Edits to an antibody Fv modelled against an Acidobacteriota plasmid stabilization protein

The target was a plasmid stabilization protein from unclassified Acidobacteriota, possibly a single domain of it.

Target sequence: MNVSEPASLELTEAVRWYEERRPGWGSRLFDSVTDALTLIEAYSEIGSVRQGPFSARQFRVRGFPYVIVYRVRSDDIYVVAVAHTSRRPGYWSHRD

Starting Fv, numbered sequentially along each chain: VH: QVQLVQSGAEVKKPGSSVKVSCKASGYDIADFYINWVRQAPGQGLEWMGRVLALLDRTDYAEKFKKRVTITADKSTSTAYMELSSLRSEDTAVYYCARELIGRGYFNYWGQGTLVTVSS VL: EIVLTQSPDFQSVTPKEKVTITCSANSAISKIYWYQQKPDQSPKLWVHGTKKLASGVPSRFSGSGSGTDFTLTINSLEAEDAATYYCHHSYNNRHTFGGGTKVEIK

In silico complex, binder last:
């Protein structure tokens, strides 16, 4: 599994946002994302297929308004985004 | 631009402790892992542990778990590695290195700090 | 626990010849990273994601492999490529390095 740099930075920003507002909540988000990534690695087709370029899938982060956007590639799973559900759908579509 | 600048070389006696610093610039040190890796003379790279200051999380290699403490001070943008109960085999260059969450590799390294343990 | 074994420990190679460095894991892993280290310098990220060259790495380098066996190749050795190369794997909040392969110009 490969987490893209934009996705890594999105996760970091989300974790910081929650931790700064309520201590311990950034840690909970981090754990929920980690659980989601573990599930995706074990079950690569668990996420809903998103229509659009690059055959992306989405999987919800439990307890938080985030989705993991990822592609199943021939030799890995590529995490395109850690997207807040309020963001414009497909804003990540230009990411490799 | 991201930069990691480490404290200067140290000479220590067996049984003492050493604390090496790693000052980060060009980013918020709290947001990424800082890893510590050492290299004894003529030897390979050996991972010691890491800290994510944003969440106050540390991970230690089993070999060092009882003797190493890794911390970060967000206000000074500085990470620290403290190794206690020093022995001659702890003589090494100690590196800090940055890791983005979920990416696993170390793309920025400090210049290294030589720690010499001798009687 | 993942253990990475590099081979060979040392190579002395004529300029323009091919260099092959191997990294073997004791169980299957998804990817590795490679670092170049010159004497008295910090390691530099060289290859990530098994085969993606880091910024500034010459195209004569390539990475490959899957499962337990991974390779760093220098297609035509240049003098500046004399260095020690390390493989690296990240798993379960831990990191491990191979023992290194020193490459010298013959």
């Amino acid at each position: 599994m490969n987490v893209s740099e934009p996705a890594s930075l999105e996760l970091t920003e989300a974790v910081r946002w929650y931790e700064e507002r309520r201590p311990g909540w950034g840690s909970r988000l981090f754990d929920s994302v980690t659980d989601a990534l573990t599930l995706i690695e074990a079950y690569s087709e668990i996420g809903s297929v998103r229509q659009g370029p690059f055959s992306a899938r989405q999987f919800r982060v439990r307890g938080f308004p985030y989705v993991i956007v990822y592609r199943v590639r021939s030799d890995d799973i590529y995490v395109v985004a850690v997207a807040h559900t309020s963001r414009r759908p497909g804003y990540w579509s230009h990411r490799d | 631009q991201v930069q990691l600048v480490q404290s200067g070389a140290e000479v220590k006696k067996p049984g003492s402790s050493v604390k090496v610093s790693c000052k980060a610039s060009g980013y918020d040190i709290a947001d990424f892992y800082i890893n510590w890796v050492r290299q004894a003379p003529g030897q390979g790279l050996e991972w010691m542990g890491r800290v994510l200051a944003l969440l106050d999380r540390t991970d230690y290699a089993e070999k060092f778990k009882k003797r190493v403490t890794i911390t970060a001070d967000k206000s000074t943008s500085t990470a620290y590695m403290e190794l206690s109960s020093l022995r001659s085999e702890d003589t090494a260059v100690y590196y800090c290195a940055r890791e983005l969450i979920g990416r696993g590799y170390f793309n920025y390294w400090g210049q290294g700090t030589l720690v010499t343990v001798s009687s | 626990e993942i253990v990475l074994t590099q081979s060979p420990d040392f190579q002395s190679v004529t300029p323009k010849e091919k260099v092959t460095i191997t990294c073997s894991a004791n169980s299957a892993i998804s990817k590795i990273y490679w670092y170049q280290q010159k004497p008295d310098q910090s390691p530099k990220l060289w290859v990530h994601g098994t085969k993606k060259l880091a910024s500034g790495v010459p195209s004569r380098f390539s990475g490959s492999g899957s499962g337990t066996d991974f390779t760093l190749t220098i297609n035509s050795l240049e003098a500046e490529d004399a260095a020690t190369y390390y493989c690296h794997h990240s798993y379960n909040n831990r990191h491990t390095f191979g023992g290194g392969t020193k490459v010298e110009i013959k």

All structures and effects on binding described here were predicted by computer rather than measured in the laboratory.

Candidate 1 carried VH R103H. In CDR-H3 of the parent (the best design so far), R103 hydrogen-bonded to the backbone of target V3 and lay against target S4, E5 and S8. The variant lost to the parent on predicted affinity and was dropped. Histidine kept the hydrogen bond and touched V3 and E5, but gave up S4 and S8, although VH L100 now reached S8. The shorter ring probably covered this stretch less well than arginine.

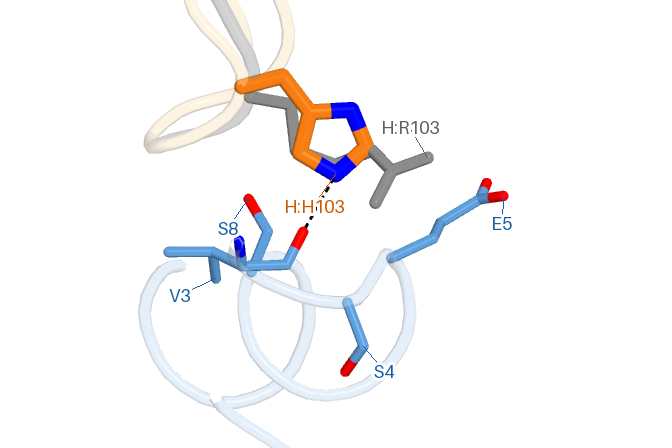
VH R103H with target V3, S4, E5 and S8, showing the old side chain in gray, the new one in orange and target residues in blue. Dashes in these pictures mark polar contacts in a single prediction; the text follows the consensus of the predictions, so the two can differ.

Candidate 2 combined VH D31Q/R57F/I101H with VL S30I. VH D31 touched target T12 and formed a salt bridge with target R16. VH R57 hydrogen-bonded to target S27, touched F30 and paired with the target's own D31. VH I101 made a backbone hydrogen bond to target S8 and touched L11 and F30, while VL S30 grazed target M1. Predicted affinity was severely compromised, and the parent stayed. The complex could not be modelled reliably. Removing two salt-bridging residues and a hydrophobic one was a plausible cause, but the edits could not be separated.

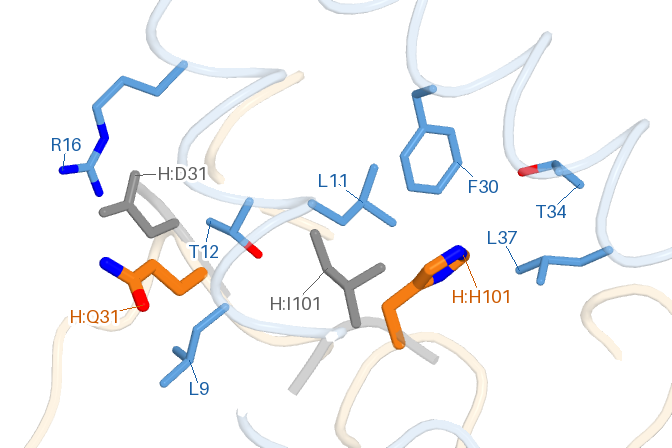
VH D31Q/I101H with target L9, L11, T12, R16, F30, T34 and L37.

Candidate 3 carried VL S30G, at a CDR-L1 serine that only brushed target M1. The model suggested that binding was about unchanged, and the edit was not kept. Glycine made no lasting contact, so the serine had probably contributed little.

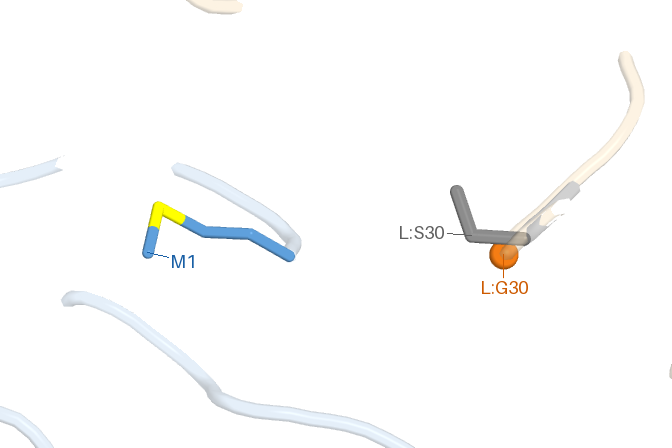
VL S30G with target M1.

Candidate 4 combined VH D31S/L52G/L54P with VL K51R. VH D31 engaged target T12 and R16. In CDR-H2, VH L52 grazed target F30 and VH L54 rested on target V15 and R16, while VL K51 formed a salt bridge with target D75. Introducing these edits brought a steep decline in predicted binding, and they were discarded. No dependable binding arrangement emerged. The loss of an acid and two leucines, or a loop reshaped by glycine and proline, might have been responsible.

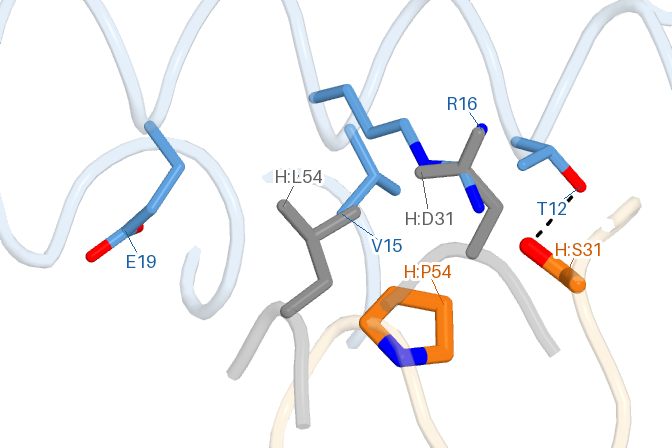
VH D31S/L54P with target T12, V15, R16 and E19.

Candidate 5 carried VH R57Q, replacing the CDR-H2 arginine that engaged target S27, F30 and D31. Against the parent, the variant lost on computed affinity and was set aside. Glutamine made only glancing contact with F30, with neither the hydrogen bond nor the salt bridge. The site appeared to need arginine's reach and positive charge.

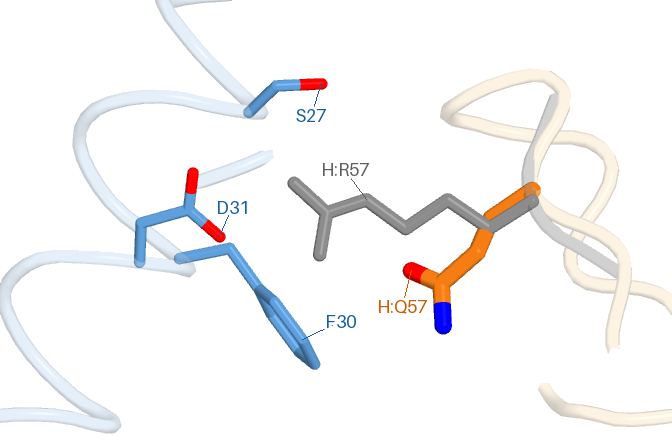
VH R57Q with target S27, F30 and D31.

Candidate 6 carried VH D31H, at the CDR-H1 aspartate that touched target T12 and paired with target R16. Modelled affinity was compromised, so aspartate stayed. Histidine touched both residues but formed no salt bridge. The salt bridges from VH D28 to target R16 and from VL K51 to target D75 also vanished, as did the contact of VH F32 with target L9. Contact alone apparently could not replace a negative charge opposite R16.

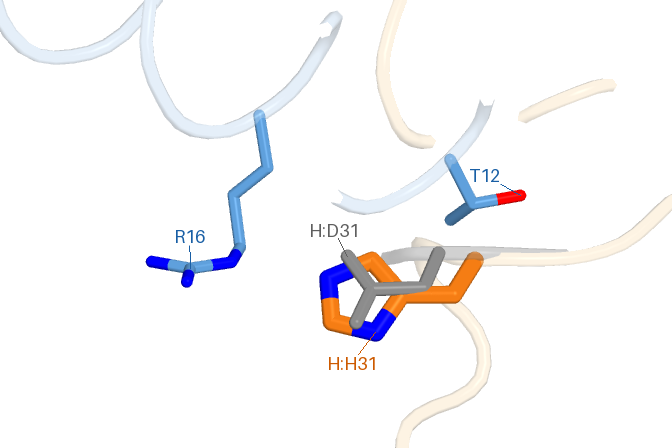
VH D31H with target T12 and R16.

Candidate 7 carried VH L55Y. This CDR-H2 leucine nestled among target V15, E19, G26, S27 and F30, all helical residues. The prediction was that the edit greatly weakened binding, and it was rejected. The Fv could no longer be placed with confidence, possibly because tyrosine was too long and rigid for the space leucine filled.

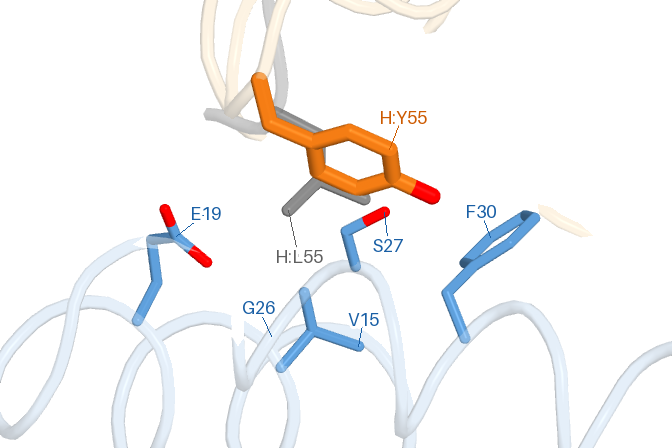
VH L55Y with target V15, E19, G26, S27 and F30.

Candidate 8 combined VH Y33F/L55Y/G102S with VL G49D. Apart from the well-enclosed VH L55, the original residues made marginal contacts: VH Y33 with target F30, VH G102 with target V3, and VL G49 with target N2. The set produced a large decline in expected binding and was not retained. VH F33 and S102 settled against F30 and V3, respectively, and VL D49 still only skimmed N2. VH Y55 lacked leucine's contacts with target G26 and F30, and VH R57 lost its hydrogen bond to target S27. L55Y, very damaging alone, probably explained much of the result.

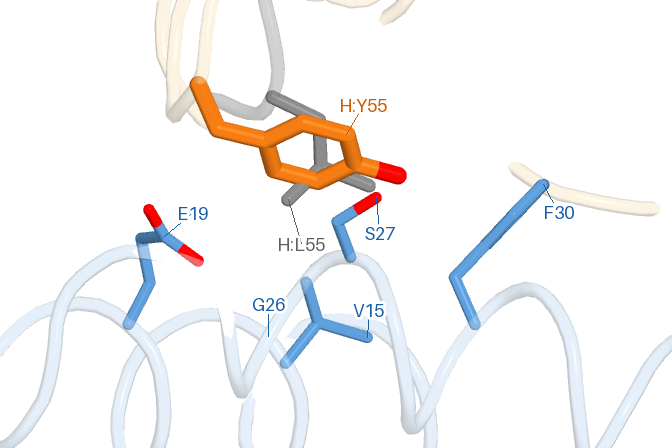
VH L55Y with target V15, E19, G26, S27 and F30.

Candidate 9 carried VH G102L, at the CDR-H3 glycine that scarcely reached target V3. The variant beat the parent on predicted affinity and became the new parent. Leucine lay against target V3, L11 and L37, and VH F32 gained a contact with target T12. The added side chain probably buried a hydrophobic patch that glycine had left uncovered.

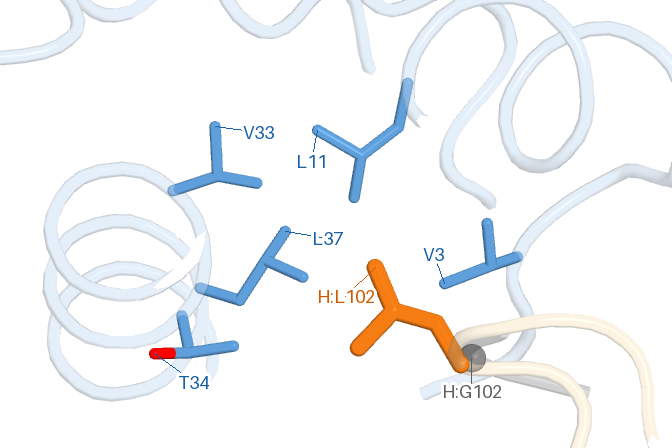
VH G102L with target V3, L11, V33, T34 and L37.

Candidate 10 carried VL G49P, at the CDR-L2 glycine that grazed target N2. Computed affinity was essentially unaltered, and glycine was retained. Proline touched N2 just as lightly. VL K31 gained a hydrogen bond to target N2 and VH L54 reached target E19, while VH L102 lost target L37. These small shifts may have offset one another.

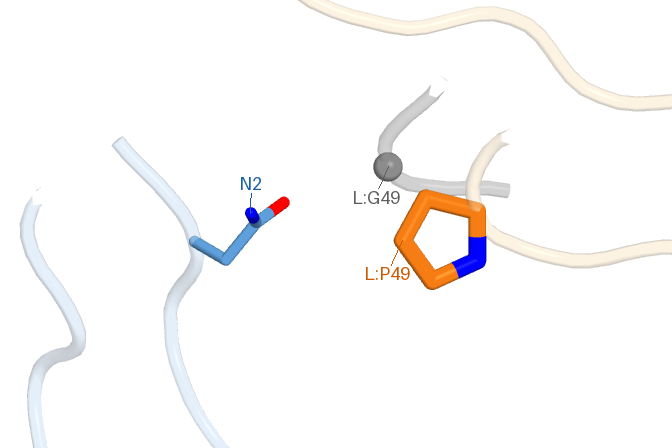
VL G49P with target N2.

Candidate 11 carried VH D28E. This CDR-H1 aspartate had paired with target R16 in the starting design but had no persistent contact in the current parent. The edit was expected to leave binding much as it was, and was not adopted. Glutamate also failed to engage the target, although VH D31 packed more closely against R16. That arginine seemed adequately served by VH D31.

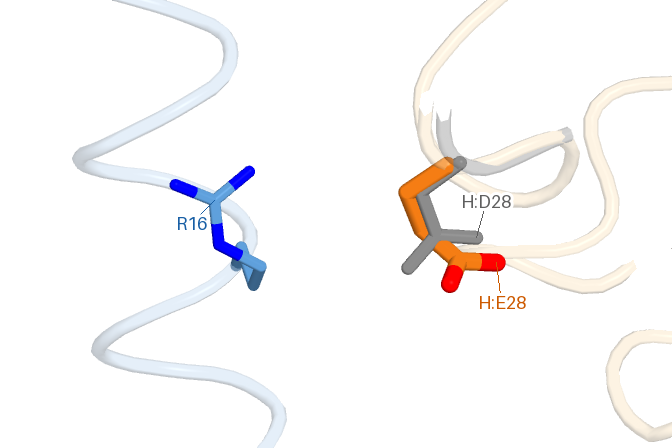
VH D28E with target R16.

Candidate 12 combined VH R57N/L102W with VL K31F/G49I. VH R57 engaged target S27, F30 and D31, and VH L102 covered target V3, L11 and L37. VL K31 hydrogen-bonded to the backbone of target M1, and VL G49 grazed target N2. These edits brought a sharp fall in modelled binding, and the parent stood. VH N57 hardly touched F30 and lost both polar interactions. VH W102 kept V3 and L37 and added target F30 and T34, but lost L11. VL F31 lay on M1 and N2 without the hydrogen bond, and VL I49 remained peripheral. VH F32 also lost target L9 and T12. Removing R57 probably contributed, as in candidate 5, and tryptophan's bulk may have shifted the Fv.

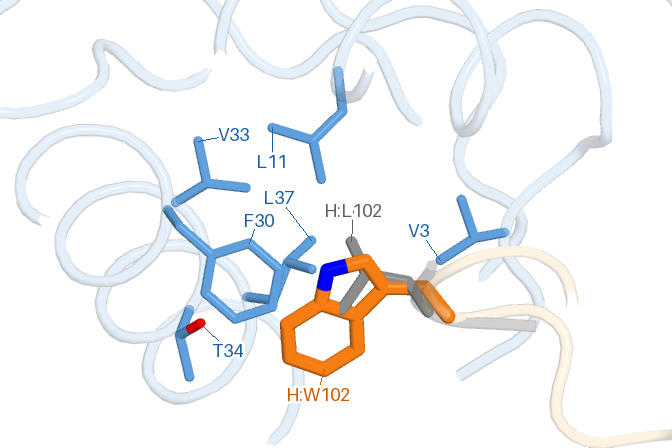
VH L102W with target V3, L11, F30, V33, T34 and L37.

Candidate 13 combined VH L100Q/I101L/Y105F with VL K52N. VH L100 lay against target E5, and VH I101 touched target T12 and F30 while making its backbone hydrogen bond to target S8. Neither VH Y105 nor VL K52 had a lasting contact. The variant won on predicted affinity and replaced the parent. VH Q100 still touched E5 and now hydrogen-bonded to it. VH L101 kept isoleucine's contacts and added target L11, and VH L102 reached F30. The other two positions stayed clear of the target. A polar partner for E5 and fuller hydrophobic packing were plausible reasons, though no edit was tested alone.

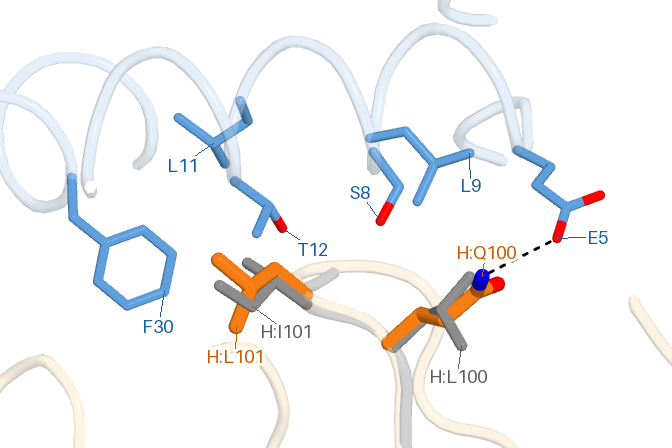
VH L100Q/I101L with target E5, S8, L9, L11, T12 and F30.

Candidate 14 carried VL R94T, at a CDR-L3 arginine with no persistent target contact. Predicted affinity was roughly unaltered, and the edit was not carried forward. Threonine made no steady contact either, consistent with a position outside the interface.

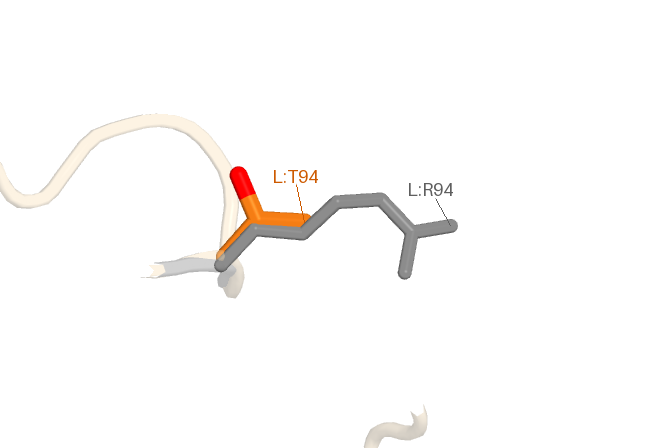
VL R94T, with no target residue near enough to be drawn.

Candidate 15 combined VH D31E/L102M/R103F with VL K51Y. VH D31 and VL K51 formed salt bridges with target R16 and D75, respectively. VH L102 covered target V3, L11, F30 and L37, and VH R103 ran along target V3, S4, E5 and S8. The model indicated weaker binding, and the parent was kept. VH E31 preserved its salt bridge, and VH M102 exchanged F30 for S8. VH F103 lacked the hydrogen bond to the V3 backbone, while VL Y51 traded its salt bridge for packing on D75 and a hydrogen bond to target D76. VH Q100 lost E5 altogether. The lost polar interactions probably outweighed the new contacts, but no single edit could be blamed.

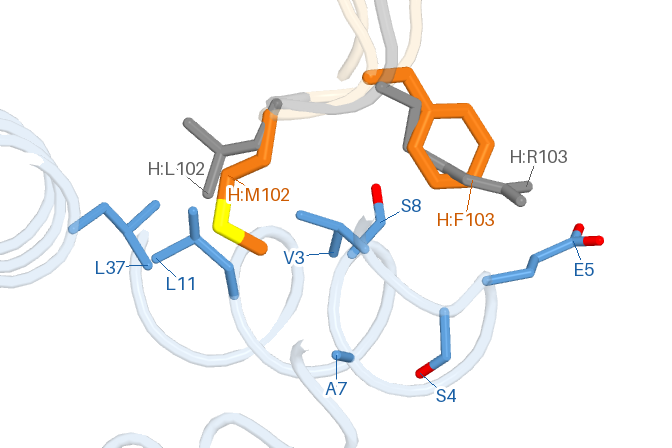
VH L102M/R103F with target V3, S4, E5, A7, S8, L11 and L37.

The best design was candidate 13, carrying VH L100Q/I101L/G102L/Y105F and VL K52N. It was predicted to bind far better than the starting Fv, with a confidently modelled interface.

Final Fv: VH: QVQLVQSGAEVKKPGSSVKVSCKASGYDIADFYINWVRQAPGQGLEWMGRVLALLDRTDYAEKFKKRVTITADKSTSTAYMELSSLRSEDTAVYYCAREQLLRGFFNYWGQGTLVTVSS VL: EIVLTQSPDFQSVTPKEKVTITCSANSAISKIYWYQQKPDQSPKLWVHGTKNLASGVPSRFSGSGSGTDFTLTINSLEAEDAATYYCHHSYNNRHTFGGGTKVEIK

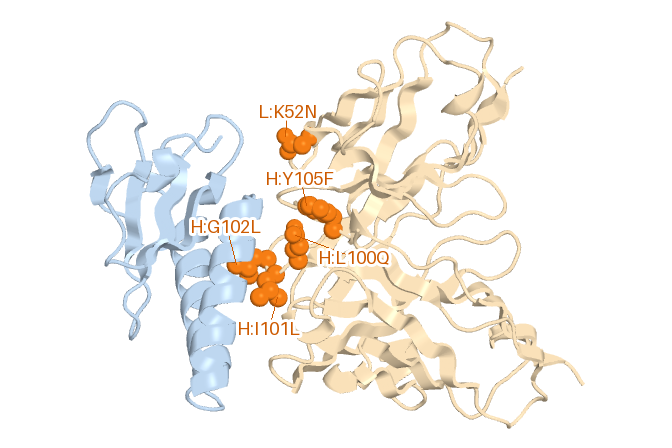
The final complex, with the target in pale blue, the Fv in pale orange and side chains that differ from the start as orange spheres.

Overall, the predictions favored a hydrophobic core of leucine-sized side chains: VH L102 on target V3, L11, F30 and L37, VH L101 on target L11, T12 and F30, and VH L55 between target V15 and F30, supported by VH L54 and F32. Around it they favored complementary polar groups, namely an acid at VH 31 for target R16, arginine at VH 57 for target S27 and D31, and arginine at VH 103 along target V3 to S8. The best design also paired VH Q100 with target E5, VL K51 with target D75 and VL K31 with the target M1 backbone, though none of these was tested singly. The predictions disfavored tyrosine at VH 55, loss of the charge at VH 31 or 57, and histidine at VH 103. Single edits at the peripheral positions VH 28 and VL 30, 49 and 94 made little predicted difference.